# Designing a minibinder against thiamin-phosphate pyrophosphorylase

The target was thiamin-phosphate pyrophosphorylase from Gammaproteobacteria.

Target sequence: MYQPDFPSVPFRLGLYPVVDSVTWIERLLAAGVRTLQLRIKDKRDSEVEEHVVAAIALGRKYHARLFINDYWRLAIKHQAYGVHLGQEDLETTDLSAIRNAGLRLGVSTHDDMEN

Starting binder: QEEEEEGNSDIVVVVPLSSSYPDQDEILRMAVRLRRIIRAIPPGRKGYYTVTSPKQLKELVLELA

Folding the sequences together gives this model.
Amino acid sequence: MYQPDFPSVPFRLGLYPVVDSVTWIERLLAAGVRTLQLRIKDKRDSEVEEHVVAAIALGRKYHARLFINDYWRLAIKHQAYGVHLGQEDLETTDLSAIRNAGLRLGVSTHDDMEN
Amino acid sequence: QEEEEEGNSDIVVVVPLSSSYPDQDEILRMAVRLRRIIRAIPPGRKGYYTVTSPKQLKELVLELA
């Protein structure tokens, strides 16, 4: 049983858009959305870093809960609000590093009930 | 303060939005409408939904309204 301690995030995520571009993030924030995730698949950290930086800056500007999907090293480096991970990613992720950096953690959550 | 940004229900609607979707302005308007609906739902209601298409988004707006 592995449940690291992280800062509290209420499960009241509400509408939770998951987008693949900074353009979408800006449009959603301008329209009043405040909880969202950046999800860019199948790229190296170096290929997405500028997009992650821009997304985090937009999230801070609007005081939004913006989660970075998968790229936890970049989320730590650029001090994102939080990181989102799938359950399979937990085995290969340094969860202590995420916790020590003070980031919130969202996990695809169907698994808490299996035990 | 941030805990109440999305209302007081335990409704979560995950909406993947891609730059490849047609009619992106309509999808944005529907998403904003859905957010207003979710934020108005009183405490006690629970639900976890994933919307994978513009059609499903429209259907969920109607279901939750």

All structures and changes in binding described here were predicted, not measured.

## Round 1

The binder received L17W/A31L/L34F. Its strand residue L17 lay against target V19, W24 and L28, while helix residue A31 grazed target L15 and L34 rested on it.

The variant was expected to be a far weaker binder and was dropped. Although L31 reached target L28, W17 lost it, and F34 only brushed target L15. The aromatic rings may have fitted poorly where leucines had sat.

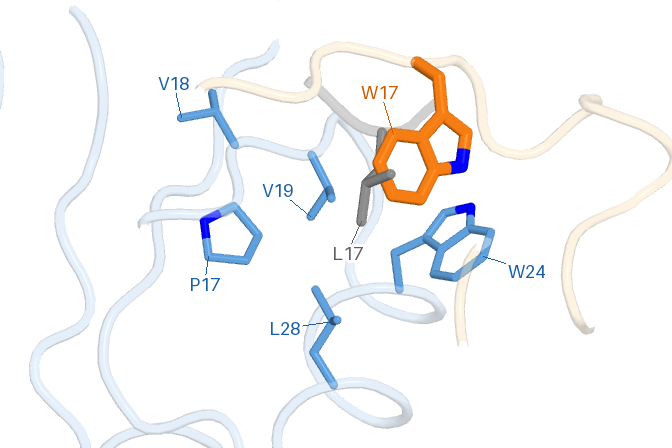
L17W near target V19, W24 and L28, with the old side chain gray, the new one orange and the target blue. The close-ups each come from a single predicted structure, whose polar contacts are dashed; the discussion ignores those that don't recur across predictions.

## Round 2

G7L/P16M/L28M changed binder G7, a loop residue grazing target R12; P16, a strand residue grazing target V18; and L28, a helix residue against target W24, R27 and L28.

Expected to be a stronger binder, this became the running best. L7 met target R12 and L13, M16 settled against target V18, and M28 extended to target A31. Any of these added nonpolar contacts could have helped, as could removing a proline from the strand.

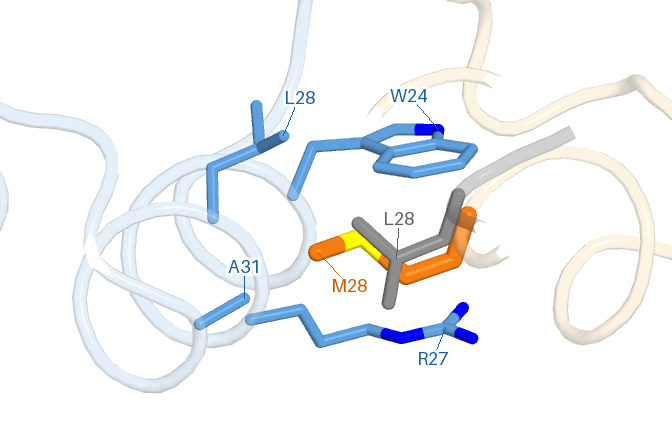
L28M beside target W24, R27, L28 and A31.

## Round 3

Next came D10P/V12T/K58A. Binder D10 formed a salt bridge with target R12, V12 touched target L13, and K58, in the second helix, had no lasting contact.

A far weaker binder was expected, so the running best stayed. T12 hydrogen-bonded to the backbone of target L13, but P10 lost the salt bridge, and A58 remained uninvolved. Losing the charge and stiffening the loop may have outweighed the new bond.

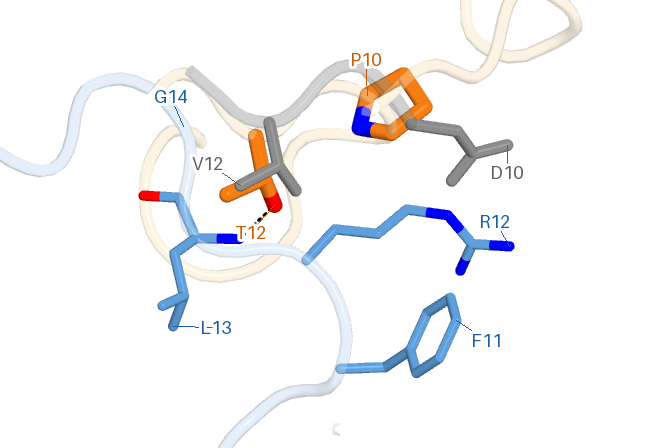
V12T and D10P near target R12 and L13.

## Round 4

M16H/A31V replaced binder M16, which rested on target V18, and A31, which skimmed target L15.

The pair was expected to give a stronger binder and was carried forward. H16 kept the V18 contact, V31 lightly touched target L15 and L28, and binder L17 gained a backbone hydrogen bond to target D20. Longer strand pairing may explain the gain, which came despite loss of binder D10's salt bridge.

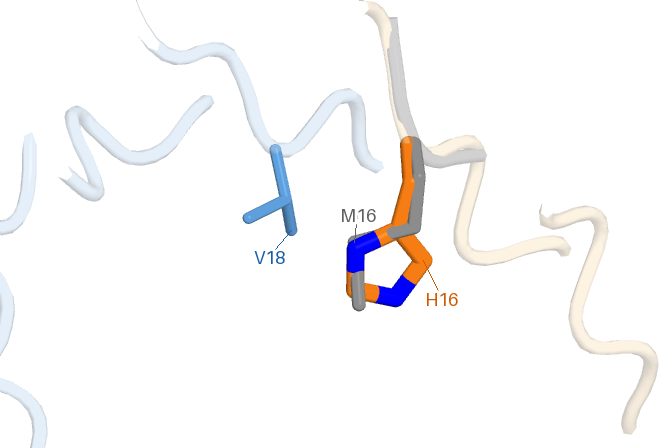
M16H beside target V18.

## Round 5

In V13K/D25F/I38A, binder V13 had paired its backbone with target G14 and Y16. On the binder's helix, D25 had formed a salt bridge with target R27, and I38 had covered target G14 and L15.

The result, expected to be a far weaker binder, was discarded. No reliable bound structure emerged. A long, charged side chain near target L15 was one plausible cause, and the loss of isoleucine's nonpolar bulk another.

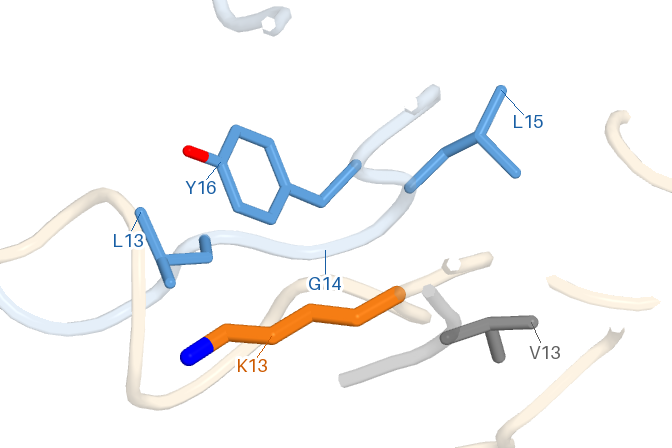
V13K laid onto the earlier design's pose, near target G14, L15 and Y16.

## Round 6

V14T/L17V altered the binder's strand, where V14 touched target Y16. L17 contacted target V19, W24 and L28 and paired with the backbone of V18 and D20.

This was expected to be a weaker binder and was not kept. T14 only grazed target Y16 and V18, while V17 lost target L28 and the D20 bond. Valine was probably too short, and threonine may have been too polar.

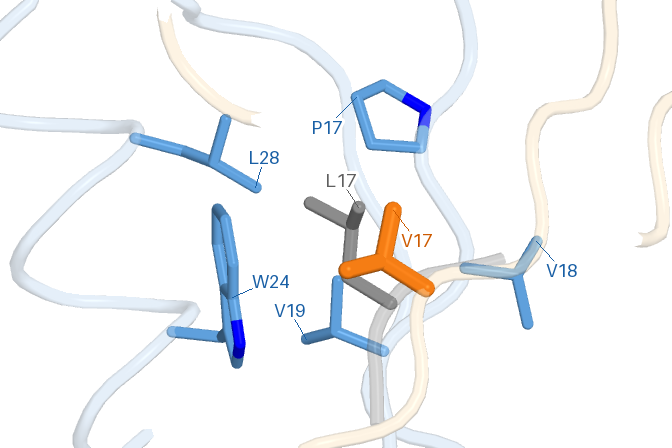
L17V near target V18, V19, W24 and L28.

## Round 7

E2D/V13A/M28F involved binder E2, which had no persistent contact; V13, backbone-paired with target G14 and Y16; and M28, against target W24, R27 and L28.

The running best passed to this variant, expected to be a stronger binder. D2 stayed free, A13 preserved the pairing, and F28 also reached target A31. Binder D10 regained its salt bridge, and V31 settled onto target L15. Phenylalanine may have covered the target's helix better, while alanine may have eased crowding between the strands.

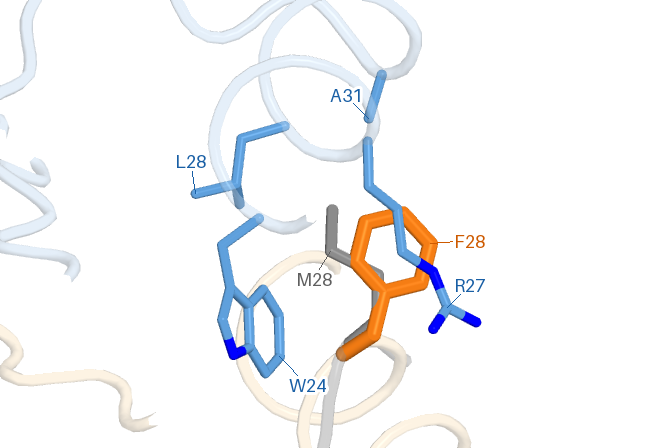
M28F against target W24, R27, L28 and A31.

## Round 8

The mutations were S9A/A13N/I27L. Binder loop residue S9 skimmed target R12, A13 paired with target G14 and Y16, and helix residue I27 touched target W24.

The model pointed to a far weaker binder, leaving the running best in place. A9 and L27 kept similar contacts, and N13 added contacts with target G14 and L15. However, binder L17 lost target D20 and L28, and S18 lost its bond to target W24. Accommodating asparagine may have displaced the strand's far end.

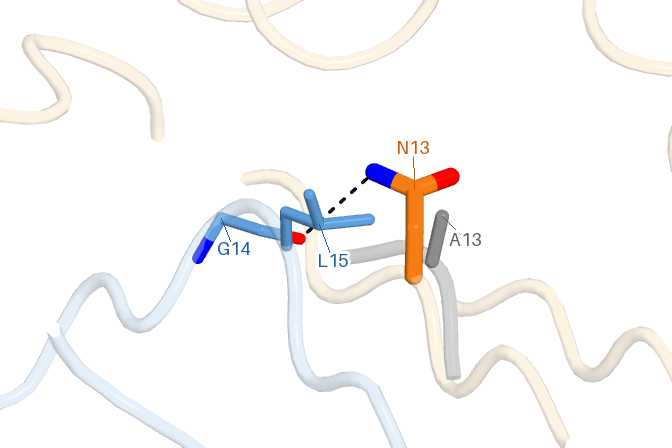
A13N beside target G14 and L15.

## Round 9

Q1Y/L17Y/S19H changed binder Q1, which brushed target H63; L17, nestled among target V19, W24 and L28; and loop residue S19, hydrogen-bonded to target D20.

This combination was set aside, expected to be a far weaker binder. Y1 found no stable partner, and H19 kept the D20 bonds. Y17 hydrogen-bonded to target W24 but lost target L28 and the backbone bond to D20, again suggesting a poor fit for a ring.

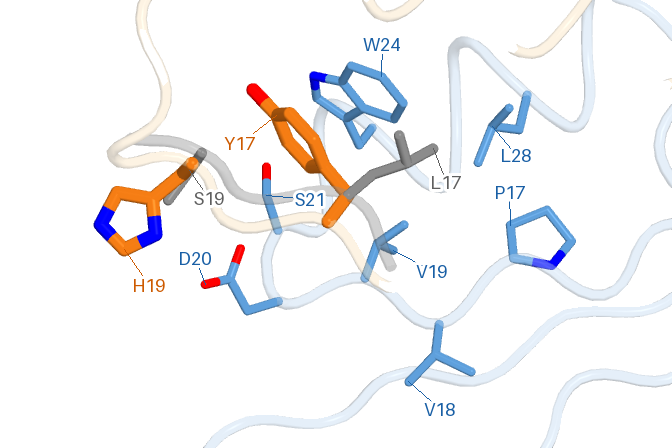
L17Y and S19H near target V19, D20, W24 and L28.

## Round 10

Q1N/I27V shortened binder Q1, in glancing contact with target H63, and I27, against target W24.

Predicted binding was about the same, and the running best stood. N1 had no lasting contact, while V27 still met target W24. A smaller branched side chain apparently sufficed there.

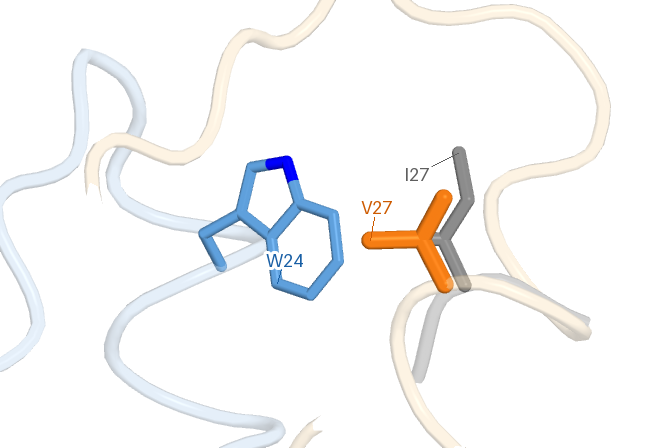
I27V beside target W24.

## Round 11

With Q1L/D10T/A13G, the binder changed at Q1, near target H63; D10, salt-bridged to target R12; and A13, paired with target G14 and Y16.

A weaker binder was expected, and the mutations were dropped. Neither L1 nor T10 held onto the target. G13 kept the backbone bonds, but binder V31 lost target L15. Glycine's flexibility or the missing charge could have been responsible.

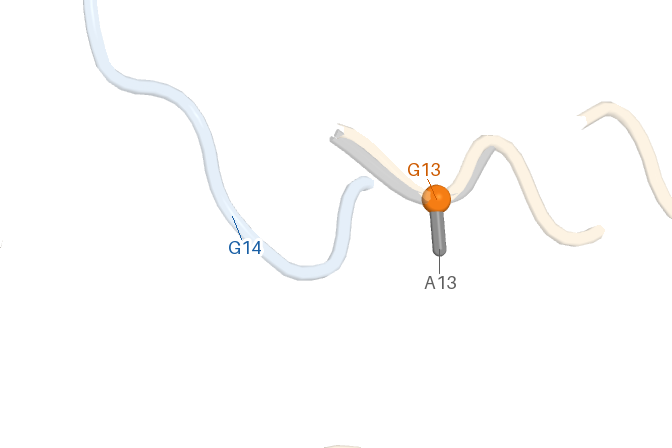
A13G next to target G14.

## Round 12

L7V/D10A/A13Q replaced binder L7 and D10, both engaging target R12, and the backbone-paired A13.

The design was expected to be a far weaker binder and went no further. V7 and A10 both let go of target R12. Q13 kept the pairing and touched target L15, which binder V31 lost. Besides the loosened loop, glutamine may have crowded out the helix.

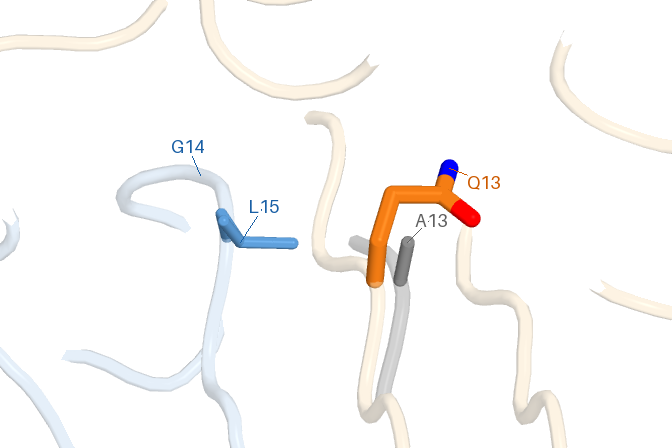
A13Q near target G14 and L15.

## Round 13

V12N/A13N/L17Y fell entirely on the binder's strand. V12 touched target L13, A13 paired with target G14 and Y16, and L17 met target V19, W24 and L28.

Expected to be a far weaker binder, it did not replace the running best. Its position on the target could not be modelled reliably. Asparagine is a poor strand former, which may have compounded an awkward tyrosine at 17.

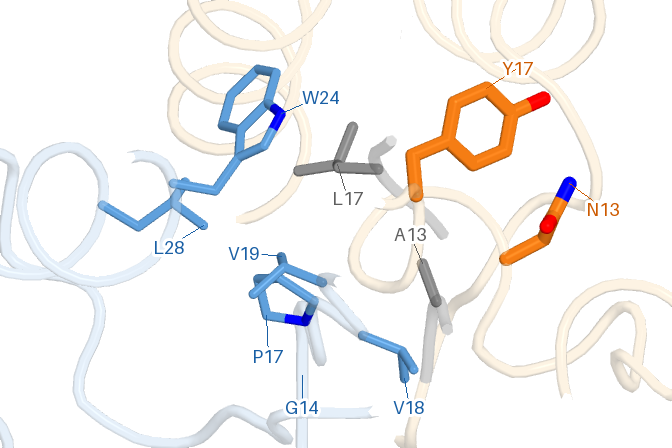
L17Y and A13N laid onto the earlier design's pose, near target G14, V19, W24 and L28.

## Round 14

L7E/V31M changed binder L7, resting on target R12, and V31, resting on target L15.

Little change in binding was expected, so neither was adopted. E7 still lay against target R12, and M31 spread across target L15, P17 and L28. Meanwhile, binder L17 lost target L28 and S18 lost its W24 bond, so gains and losses may have cancelled.

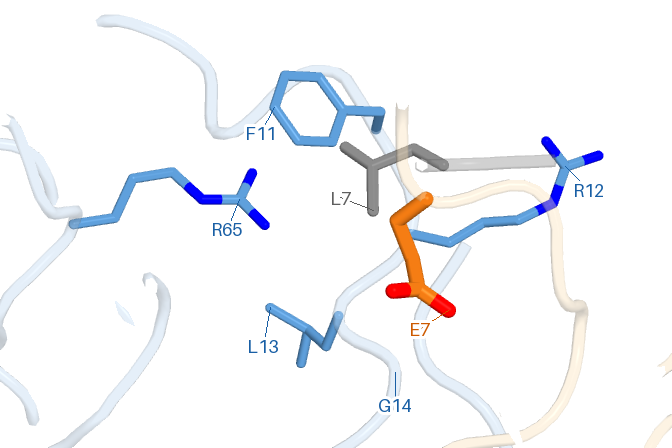
L7E near target R12 and L13.

## Round 15

D10V/D25S/R35S removed charges from the binder. D10 and D25 had formed salt bridges with target R12 and R27, respectively. Helix residue R35 had lain over target L15 and G32, hydrogen-bonding to the G32 backbone.

The prediction was for a far weaker binder, which was dropped. V10 and S25 lost touch with the target, S35 only skimmed target L15, and the binder moved. Arginine's long stem and polar tip may have helped anchor the helix.

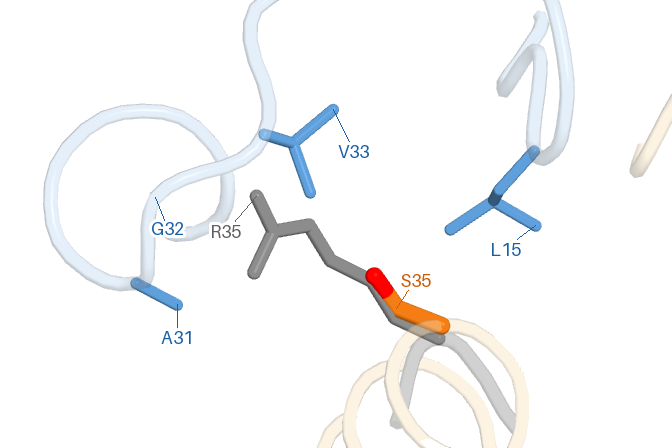
R35S near target L15 and G32.

## Round 16

In S18A/D25S, binder loop residue S18 had hydrogen-bonded to target D20 and, through its backbone, to target W24. Binder D25 had bridged to target R27.

The variant was expected to bind about as well, and the running best remained. A18 kept only the W24 bond, and S25 lost the salt bridge, though binder Q24 picked up a hydrogen bond to target R27. D25 thus seemed dispensable, pointing to D10V or R35S in the previous round.

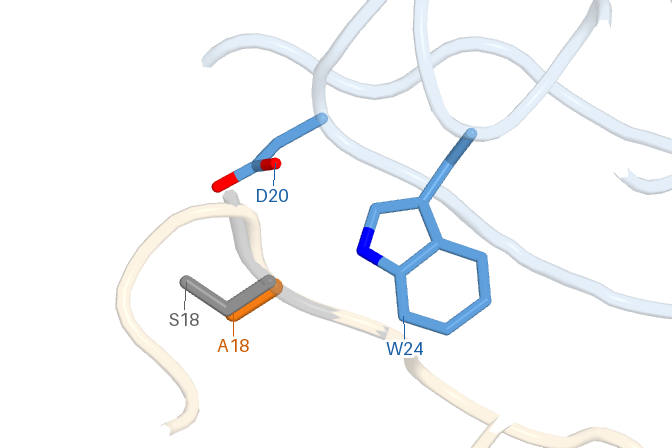
S18A beside target D20 and W24.

## Round 17

I11A/F28W/L34A altered binder I11, a strand residue grazing target G14; F28, spanning target W24, R27, L28 and A31; and L34, on target L15.

A far weaker binder was expected, and the variant was not retained. A11 touched target L13 and W28 kept phenylalanine's partners, but A34 lost target L15. The binder sat differently, with its L17 losing target D20 and L28. Extra bulk at 28 or a cavity at 34 could have tilted it.

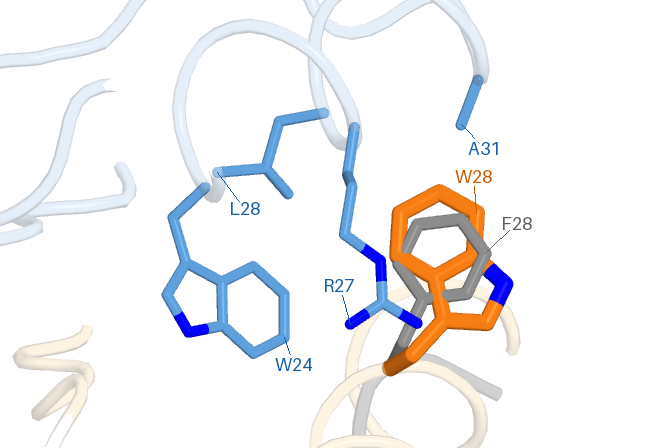
F28W against target W24, R27, L28 and A31.

## Round 18

N8T/L17F changed binder loop residue N8, which brushed target R12, and L17, set among target V19, W24 and L28.

This too was expected to be a far weaker binder and was dropped. T8 behaved like asparagine, whereas F17 lost target L28 and the D20 backbone bond. Binder S18 and I27 also lost target W24, suggesting that the ring disturbed its surroundings.

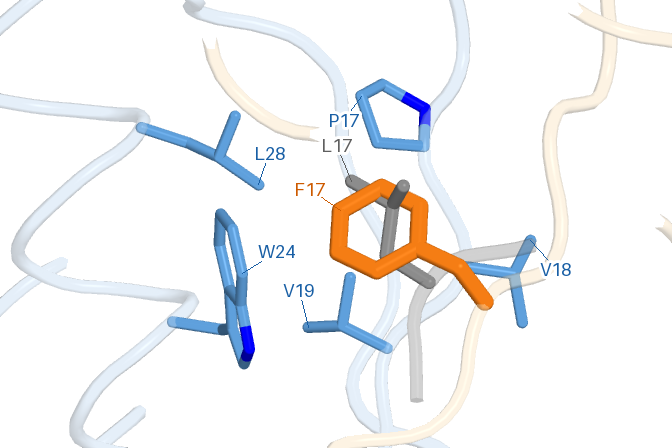
L17F near target V19, W24 and L28.

## What the predictions favor

The overall best design came from round 7 and was expected to be a far stronger binder than the start. It carried E2D/G7L/V13A/P16H/L28F/A31V.

Final binder: QDEEEELNSDIVAVVHLSSSYPDQDEIFRMVVRLRRIIRAIPPGRKGYYTVTSPKQLKELVLELA

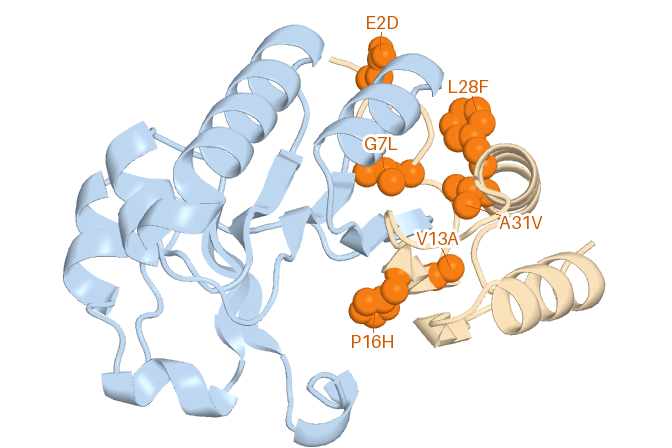
The final complex, with the target pale blue, the binder pale orange and the side chains that differ from the start as orange spheres.

Because mutations always came in groups, these preferences are inferences. The predictions favored a binder strand, around positions 13 to 17, pairing with the target's backbone from G14 to D20. Leucine suited binder position 17, where every replacement with a reliable structure lost target L28. Position 13 did best with alanine and tolerated valine, while positions 12 and 14 remained valine. Histidine at 16 sat against target V18.

On the binder's helix, the predictions favored phenylalanine at 28 over target W24, R27, L28 and A31, and isoleucine or valine at 27 against W24. Target L15 was best covered by valine or methionine at 31, together with binder L34, R35 and I38. In the loop, an acidic residue at 10 suited target R12, although round 4 improved without that salt bridge. Binder position 7 accepted leucine or glutamate, and the side chains of D25 and S18 appeared optional.

The predictions argued against aromatic or shorter residues at binder position 17, glycine or larger polar residues at 13, and, less clearly, tryptophan at 28 or trimming the side chains around target L15.